Minibinder design review: a CheY-like receiver domain

The target was a response regulator receiver domain protein (CheY-like).

Target sequence: MDLQRVLGMMMISKSKAIFIVDDNPSMLKGMKRLLRVHGFNVTLFDSSAALLGHADFDDAFCVILDIDLNNESGIDLHRQLAGRGVKLPVIFITGNDSDANRSAAIDSRCIAYLTKPFSARSLIESVKKARRASF

Starting binder: MEEVKKEAEALFELIEKAIEKIEENPDAESEFYREKKELLAELYFELAMAFATTKDPEELERLVKSMKKIVEAILEKI

A model of the two together, with the target as the first chain:
Amino acid sequence: MDLQRVLGMMMISKSKAIFIVDDNPSMLKGMKRLLRVHGFNVTLFDSSAALLGHADFDDAFCVILDIDLNNESGIDLHRQLAGRGVKLPVIFITGNDSDANRSAAIDSRCIAYLTKPFSARSLIESVKKARRASF
Amino acid sequence: MEEVKKEAEALFELIEKAIEKIEENPDAESEFYREKKELLAELYFELAMAFATTKDPEELERLVKSMKKIVEAILEKI
């Protein structure tokens, strides 16, 4: 692990969070508990509207977006963030792995595309990858 | 499926109680309790994933029963 990565990991505990958008309460709580015990700060949003209403995206180093939001797409949400000039590494998660979803995620240059069910380890590794990319 | 989902909901609560018990302990920062808290958080996440994705009630029931045994074993040691 190089010096740059060590310094970035130390800053995680002090300054920036993972934003998570998913409309499933158990999934939100489960991901939060998992990531917090691994030393990450987490902010939860249960809708795209909740995230888009947030005032300060500098508070995050990445965003985990469920593609399957109520009557909305996490892909479209990411496009809206990009349109606002928000440059956050994105991790997509989905219970609906389709050619359309996979192609859209690839086009967005996401950090990871995780299909449910995915393991605790795969989520943690994706977040660590996003942290490295934020430098 | 409804009956298995109730069992899963009870297990979520049991895991939460176990985490609370660890967090209330004056030695909560010890390596032993940190390891147990990490395991409990992973079990919670795996249960949440299974609760959201598993369509076969027998498969969910088997998972809940095996996880419950693990959580109960942890509770005996904390």

All structures and outcomes here were computed, and none was measured.

1. Glu16Asp/Ala41Leu/Phe45Asn changed three binder residues. Glu16 had paired with target Lys29, Ala41 had touched target Arg33 and Val37, and Phe45 had nestled among target Gly30, Met31, Leu34, Phe118, Ser119 and Ala120. Relative to the starting binder, the first reference, predicted affinity was greatly lowered. Asp16 and Leu41 gained contacts, but Asn45 reached only target Gly30 and Met31, hydrogen bonding to their backbone. Removing the ring from this hydrophobic patch was a plausible cause, though not isolated.

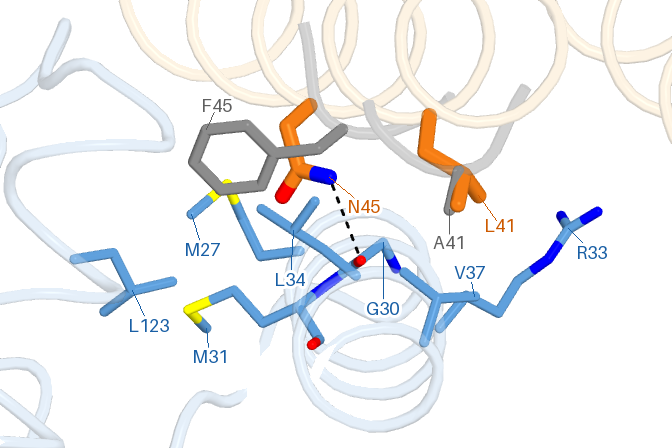
Phe45Asn/Ala41Leu near target Gly30, Met31, Leu34 and Val37, with old side chains gray, new ones orange and target residues blue. Only one of the repeated predictions is pictured each time, with dashes for its possible hydrogen bonds; only those that persist from model to model count as bonds in the text.

2. Glu42Lys replaced a glutamate that had grazed target Leu34, His38 and Ala120. It was predicted to favor complex formation, and this mutant became the reference. Lys42 made little contact, while binder Phe12 met target Ser26 and binder Glu46 lost its hydrogen bond to the backbone of target Ala120. The contacts did not clearly explain the gain; removing a negative charge may have helped.

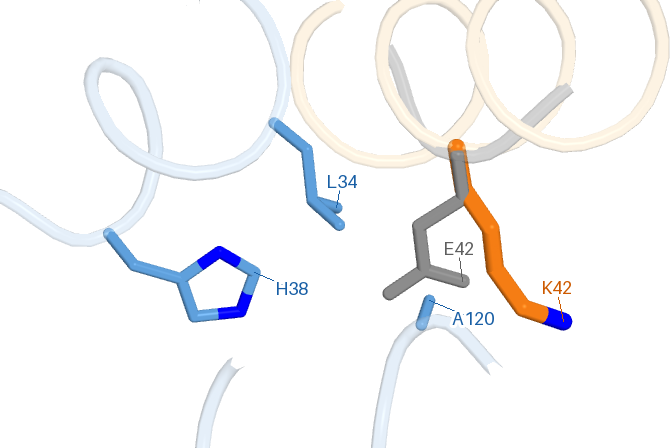
Glu42Lys beside target Leu34, His38 and Ala120.

3. In Glu35Asp/Tyr44Glu/Met49Gln, Glu35 had lacked a stable partner, Tyr44 had covered target Lys29, Gly30 and Arg33, and Met49 had lain against target Met27, Lys116, Pro117 and Phe118. Computed affinity was flagged as sharply down. Glu44 formed a salt bridge with target Arg33 and Gln49 a hydrogen bond to the backbone of target Phe118, but both packed less widely. The polar bonds apparently could not replace that packing.

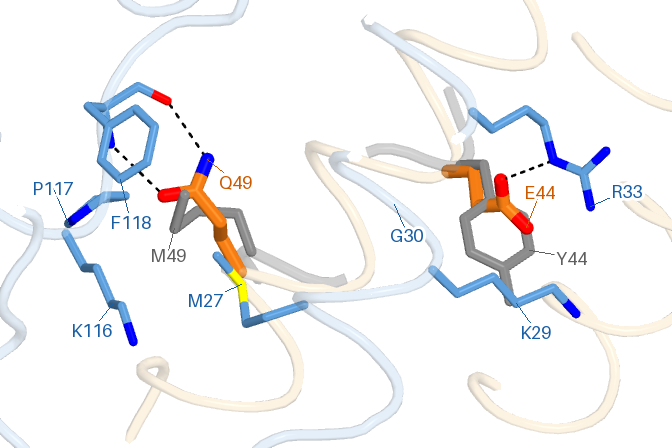
Met49Gln/Tyr44Glu with target Met27, Arg33, Pro117 and Phe118.

4. Before Glu16Ala/Ile19Glu/Ala52Glu, Glu16 had paired with target Lys29 and Arg33, Ile19 had touched the same arginine, and Ala52 had touched target Met27. Through these substitutions predicted affinity rose, and the mutant became the reference. Ala16 gave up the salt bridges, Glu19 formed one with target Arg33, and Glu52 paired with target Lys116 and hydrogen bonded to target Asn24. These bonds may have outweighed repulsion between Glu52 and nearby target Asp66, although no substitution could be credited alone.

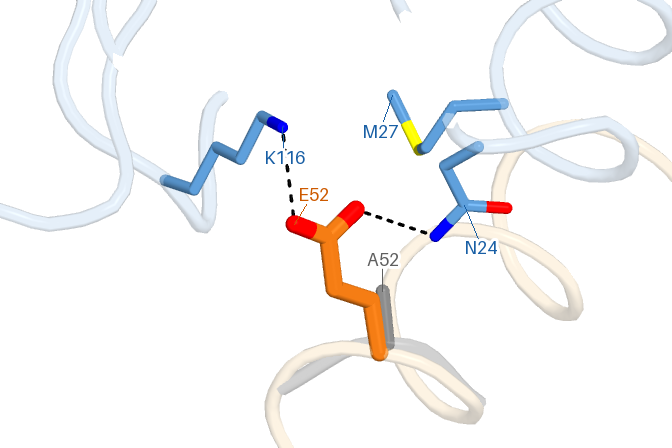
Ala52Glu among target Asn24, Met27 and Lys116.

5. Phe12Tyr added a hydroxyl to a ring that had rested on target Ser26. Modelled affinity was neither raised nor lowered, so the reference stood. Tyr12 only brushed the serine, suggesting that the exact fit there mattered little.

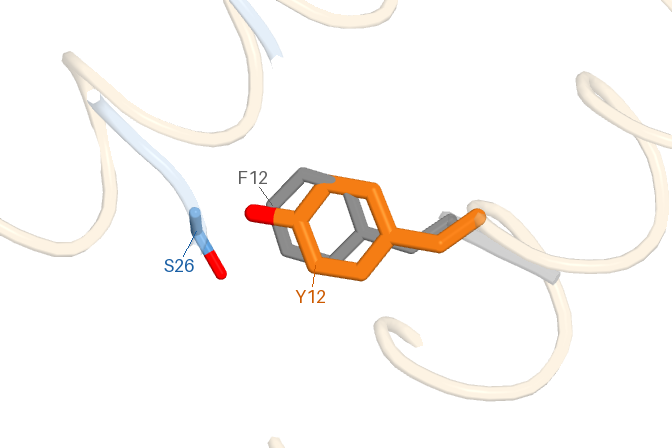
Phe12Tyr beside target Ser26.

6. Ala41Tyr enlarged a residue that had sat against target Arg33 and Val37. It was predicted to strongly disfavor complex formation. Tyr41 kept both neighbors, but binder Thr53 lost target Pro117. The ring probably crowded a close approach between binder and target helices.

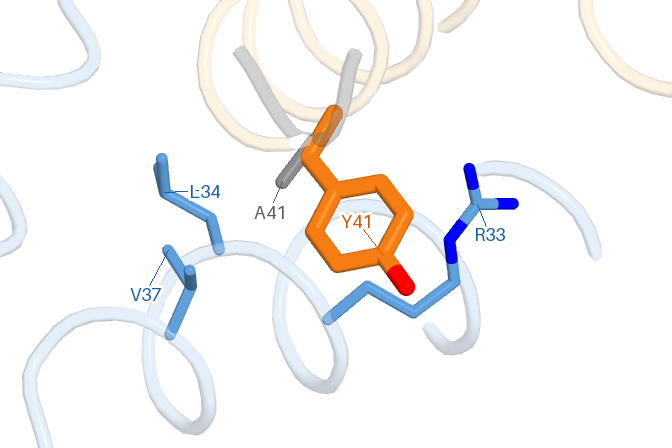
Ala41Tyr with target Arg33, Leu34 and Val37.

7. Glu19Gln/Met49Phe/Glu52Asp altered the salt-bridge partners of target Arg33 and Lys116, plus the methionine beside target Met27 and Pro117. The affinity prediction came back far lower. Phe49 retained the methionine's neighbors, but Gln19 and Asp52 kept only hydrogen bonds, to target Arg33 and Asn24 respectively. The lost salt bridges or the rigid ring could have been responsible.

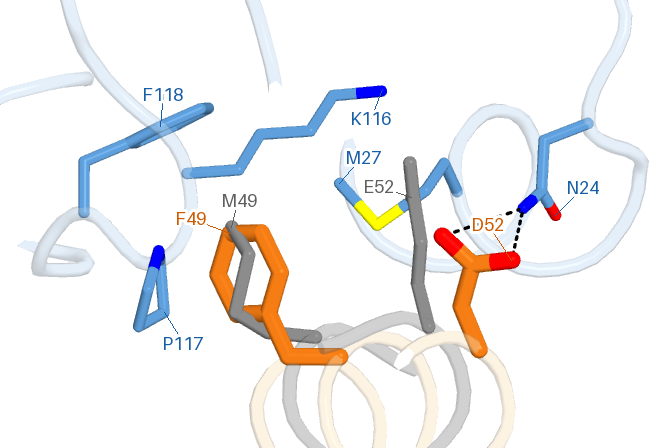
Met49Phe/Glu52Asp near target Asn24, Met27, Lys116 and Phe118.

8. Glu19Val removed the glutamate paired with target Arg33. With this substitution expected affinity held steady, and the reference was kept. Val19 scarcely reached the arginine, so that salt bridge appeared dispensable.

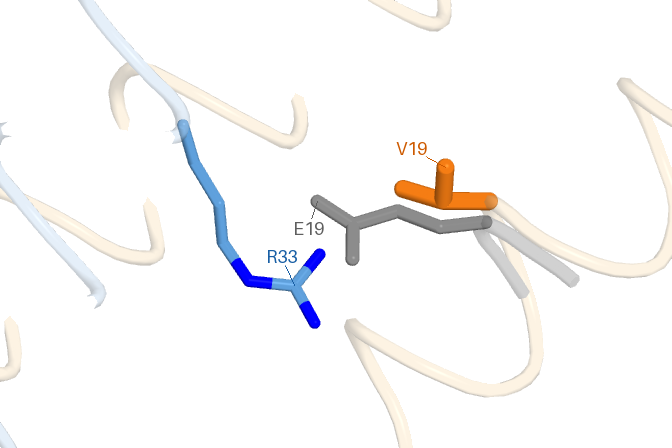
Glu19Val beside target Arg33.

9. Glu29His changed a binder loop residue with no lasting target contact. Predicted affinity was about level with the reference, which was retained. His29 also stayed clear of the target, presumably explaining the tolerance.

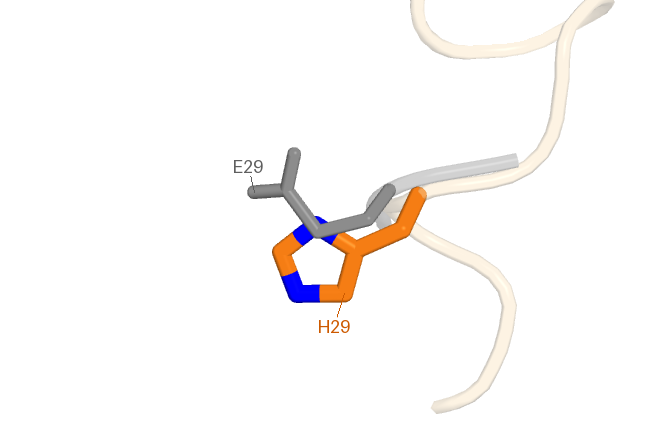
Glu29His, with no target residue near enough to draw.

10. In Ala41Val/Phe45Ser/Ala48Ile, Ala41 had touched target Arg33 and Val37, Phe45 the patch around target Met31, and Ala48 target Ser26 and Met27. The combination was predicted to disfavor complex formation severely. The mutant could not be placed reliably, leaving its contacts unknown. Losing the ring while enlarging both flanking alanines may have spoiled the fit.

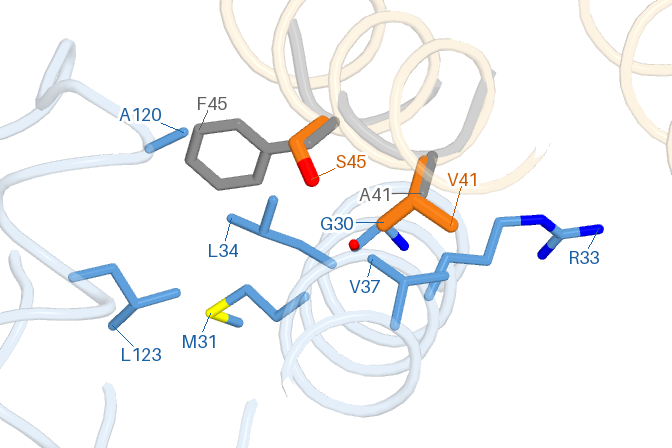
Phe45Ser/Ala41Val laid onto the reference pose, near target Gly30, Met31, Leu34 and Val37.

11. Ala41Val alone replaced the methyl group facing target Arg33 and Val37. Computed affinity registered as down. Val41 additionally reached target Leu34, while binder Glu38 lost target Val37. Together with the larger penalty for tyrosine, this suggested little spare room at position 41.

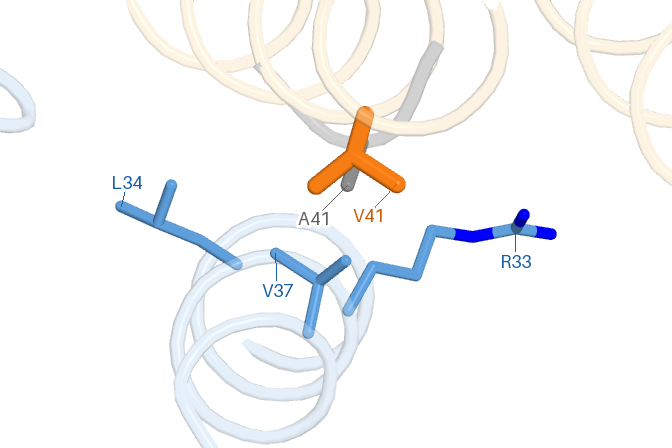
Ala41Val with target Arg33, Leu34 and Val37.

12. Phe12Gly deleted the side chain resting on target Ser26. Through this substitution predicted affinity fell. Gly12 made no stable contact. Since tyrosine had been tolerated with little contact, glycine's tendency to destabilize helices may have contributed alongside the lost packing.

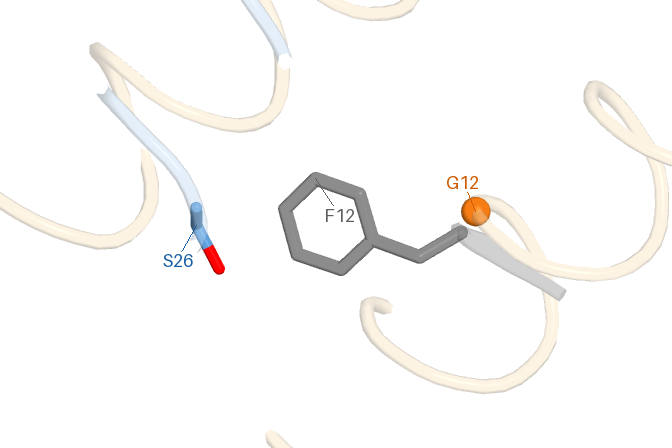
Phe12Gly beside target Ser26.

13. Ala41Ile/Tyr44Glu/Phe45Leu replaced the alanine beside target Val37, the tyrosine over target Gly30, and the phenylalanine spanning target Met31 and Phe118. Against the reference, modelled affinity was greatly lowered. Ile41 added target Leu34 and Glu44 paired with target Lys29 and Arg33, but Leu45 reached only target Met27, Gly30 and Met31. Crowding and lost aromatic packing probably outweighed the new salt bridges.

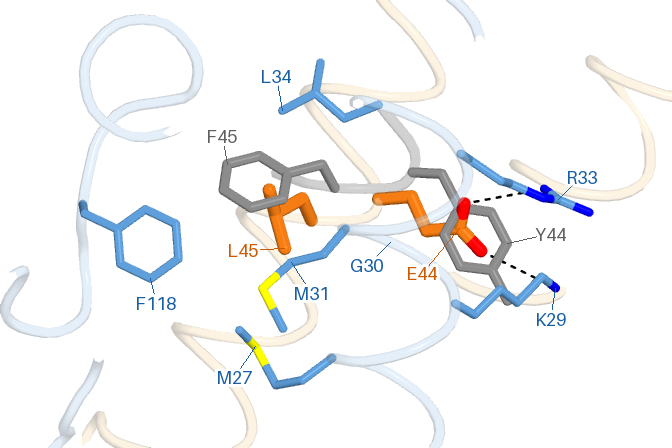
Phe45Leu/Tyr44Glu among target Lys29, Met31, Arg33 and Phe118.

14. Ala41Ser/Ala48Met/Met49Leu changed residues that had touched, respectively, target Arg33 and Val37, target Ser26 and Met27, and target Met27 and the Lys116 to Phe118 loop. It was expected to strongly disfavor complex formation. Ser41 exchanged target Arg33 for Leu34, Met48 kept the alanine's neighbors, and Leu49 lost target Lys116 and Phe118. Bulk at 48 and shorter reach at 49 were plausible but unseparated causes.

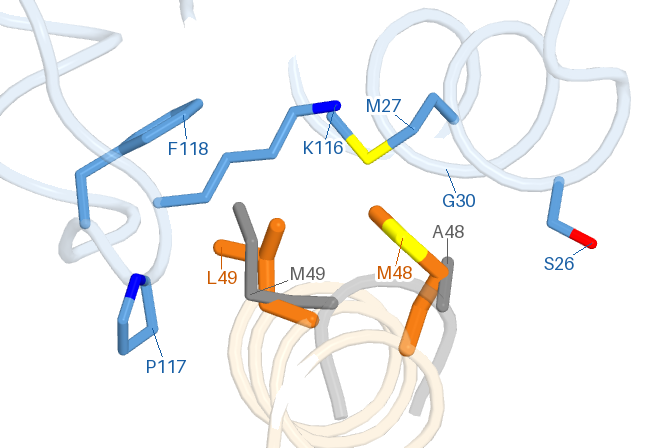
Met49Leu/Ala48Met near target Ser26, Met27, Lys116 and Phe118.

15. In Phe12Leu/Lys42Ile/Glu52Asp, Phe12 had touched target Ser26, Lys42 had skimmed target Leu34 and Ala120, and Glu52 had bonded to target Asn24 and Lys116. Predicted affinity was flagged as lower. Leu12 and Ile42 made only glancing contacts, while Asp52 kept both bonds but packed against target Met27 instead of Lys116. Altered packing at 12 or 52 may have been the cost.

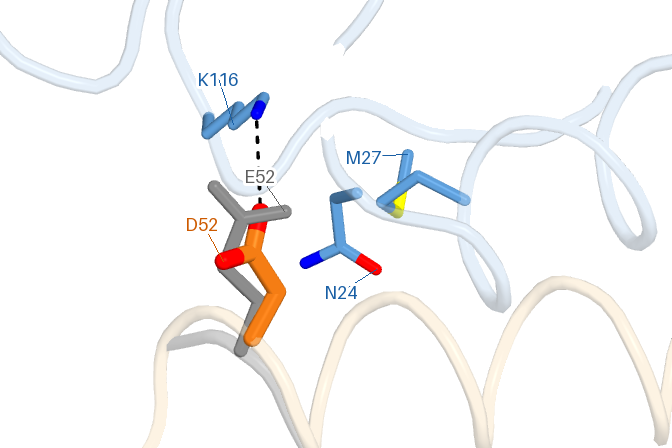
Glu52Asp among target Asn24, Met27 and Lys116.

16. Lys42Val replaced the lysine skimming target Leu34 and Ala120. With this substitution computed affinity held steady, and the reference stood. Val42 only brushed target Leu34. The earlier gain at this position therefore seemed to come from losing glutamate rather than acquiring a positive charge.

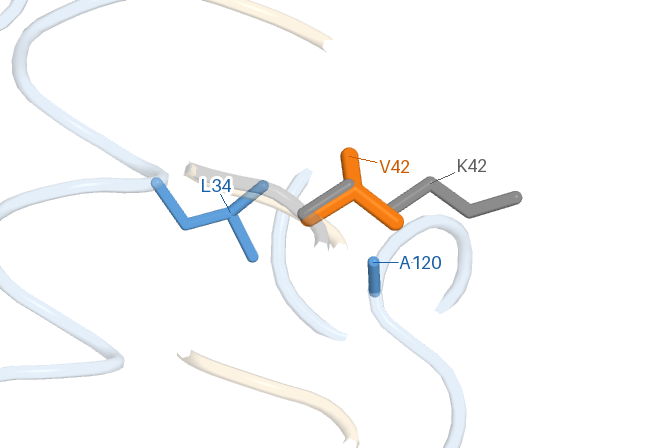
Lys42Val beside target Leu34 and Ala120.

The best design overall was mutant 4, carrying Glu16Ala/Ile19Glu/Glu42Lys/Ala52Glu relative to the start. Its interface was confidently modelled, and its predicted affinity exceeded the starting binder's.

Final binder: MEEVKKEAEALFELIAKAEEKIEENPDAESEFYREKKELLAKLYFELAMAFETTKDPEELERLVKSMKKIVEAILEKI

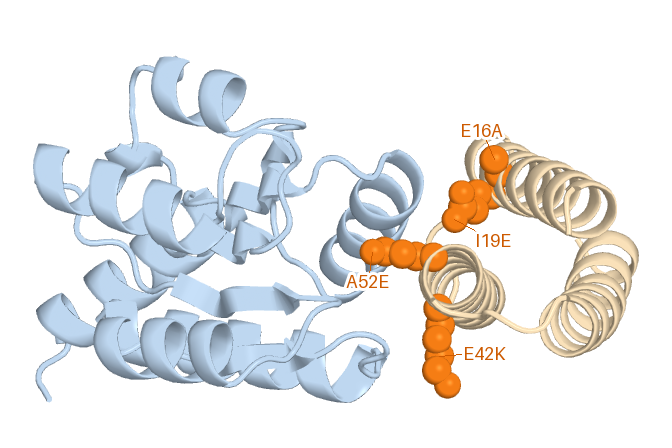
The final complex, with the target pale blue, the binder pale orange and side chains changed from the start as orange spheres.

The predictions favored a largely hydrophobic face on the binder's second helix: Phe45 among target Met31, Leu34 and Phe118, Tyr44 across target Lys29, Gly30 and Arg33, and flexible Met49 between target Met27 and the Lys116 to Phe118 loop. Every mutant altering these fared far worse, although none changed one alone. Alanine was favored at binder position 41 and, less certainly, at 48.

At the edges, the predictions favored an aromatic residue at binder position 12, a nonacidic one at 42 and, on evidence from combined substitutions, glutamate at 52 reaching target Asn24 and Lys116. Binder positions 19 and 29 each tolerated a substitution. The predictions argued against bulk at 41, glycine at 12, and trading the central packing for hydrogen bonds or salt bridges.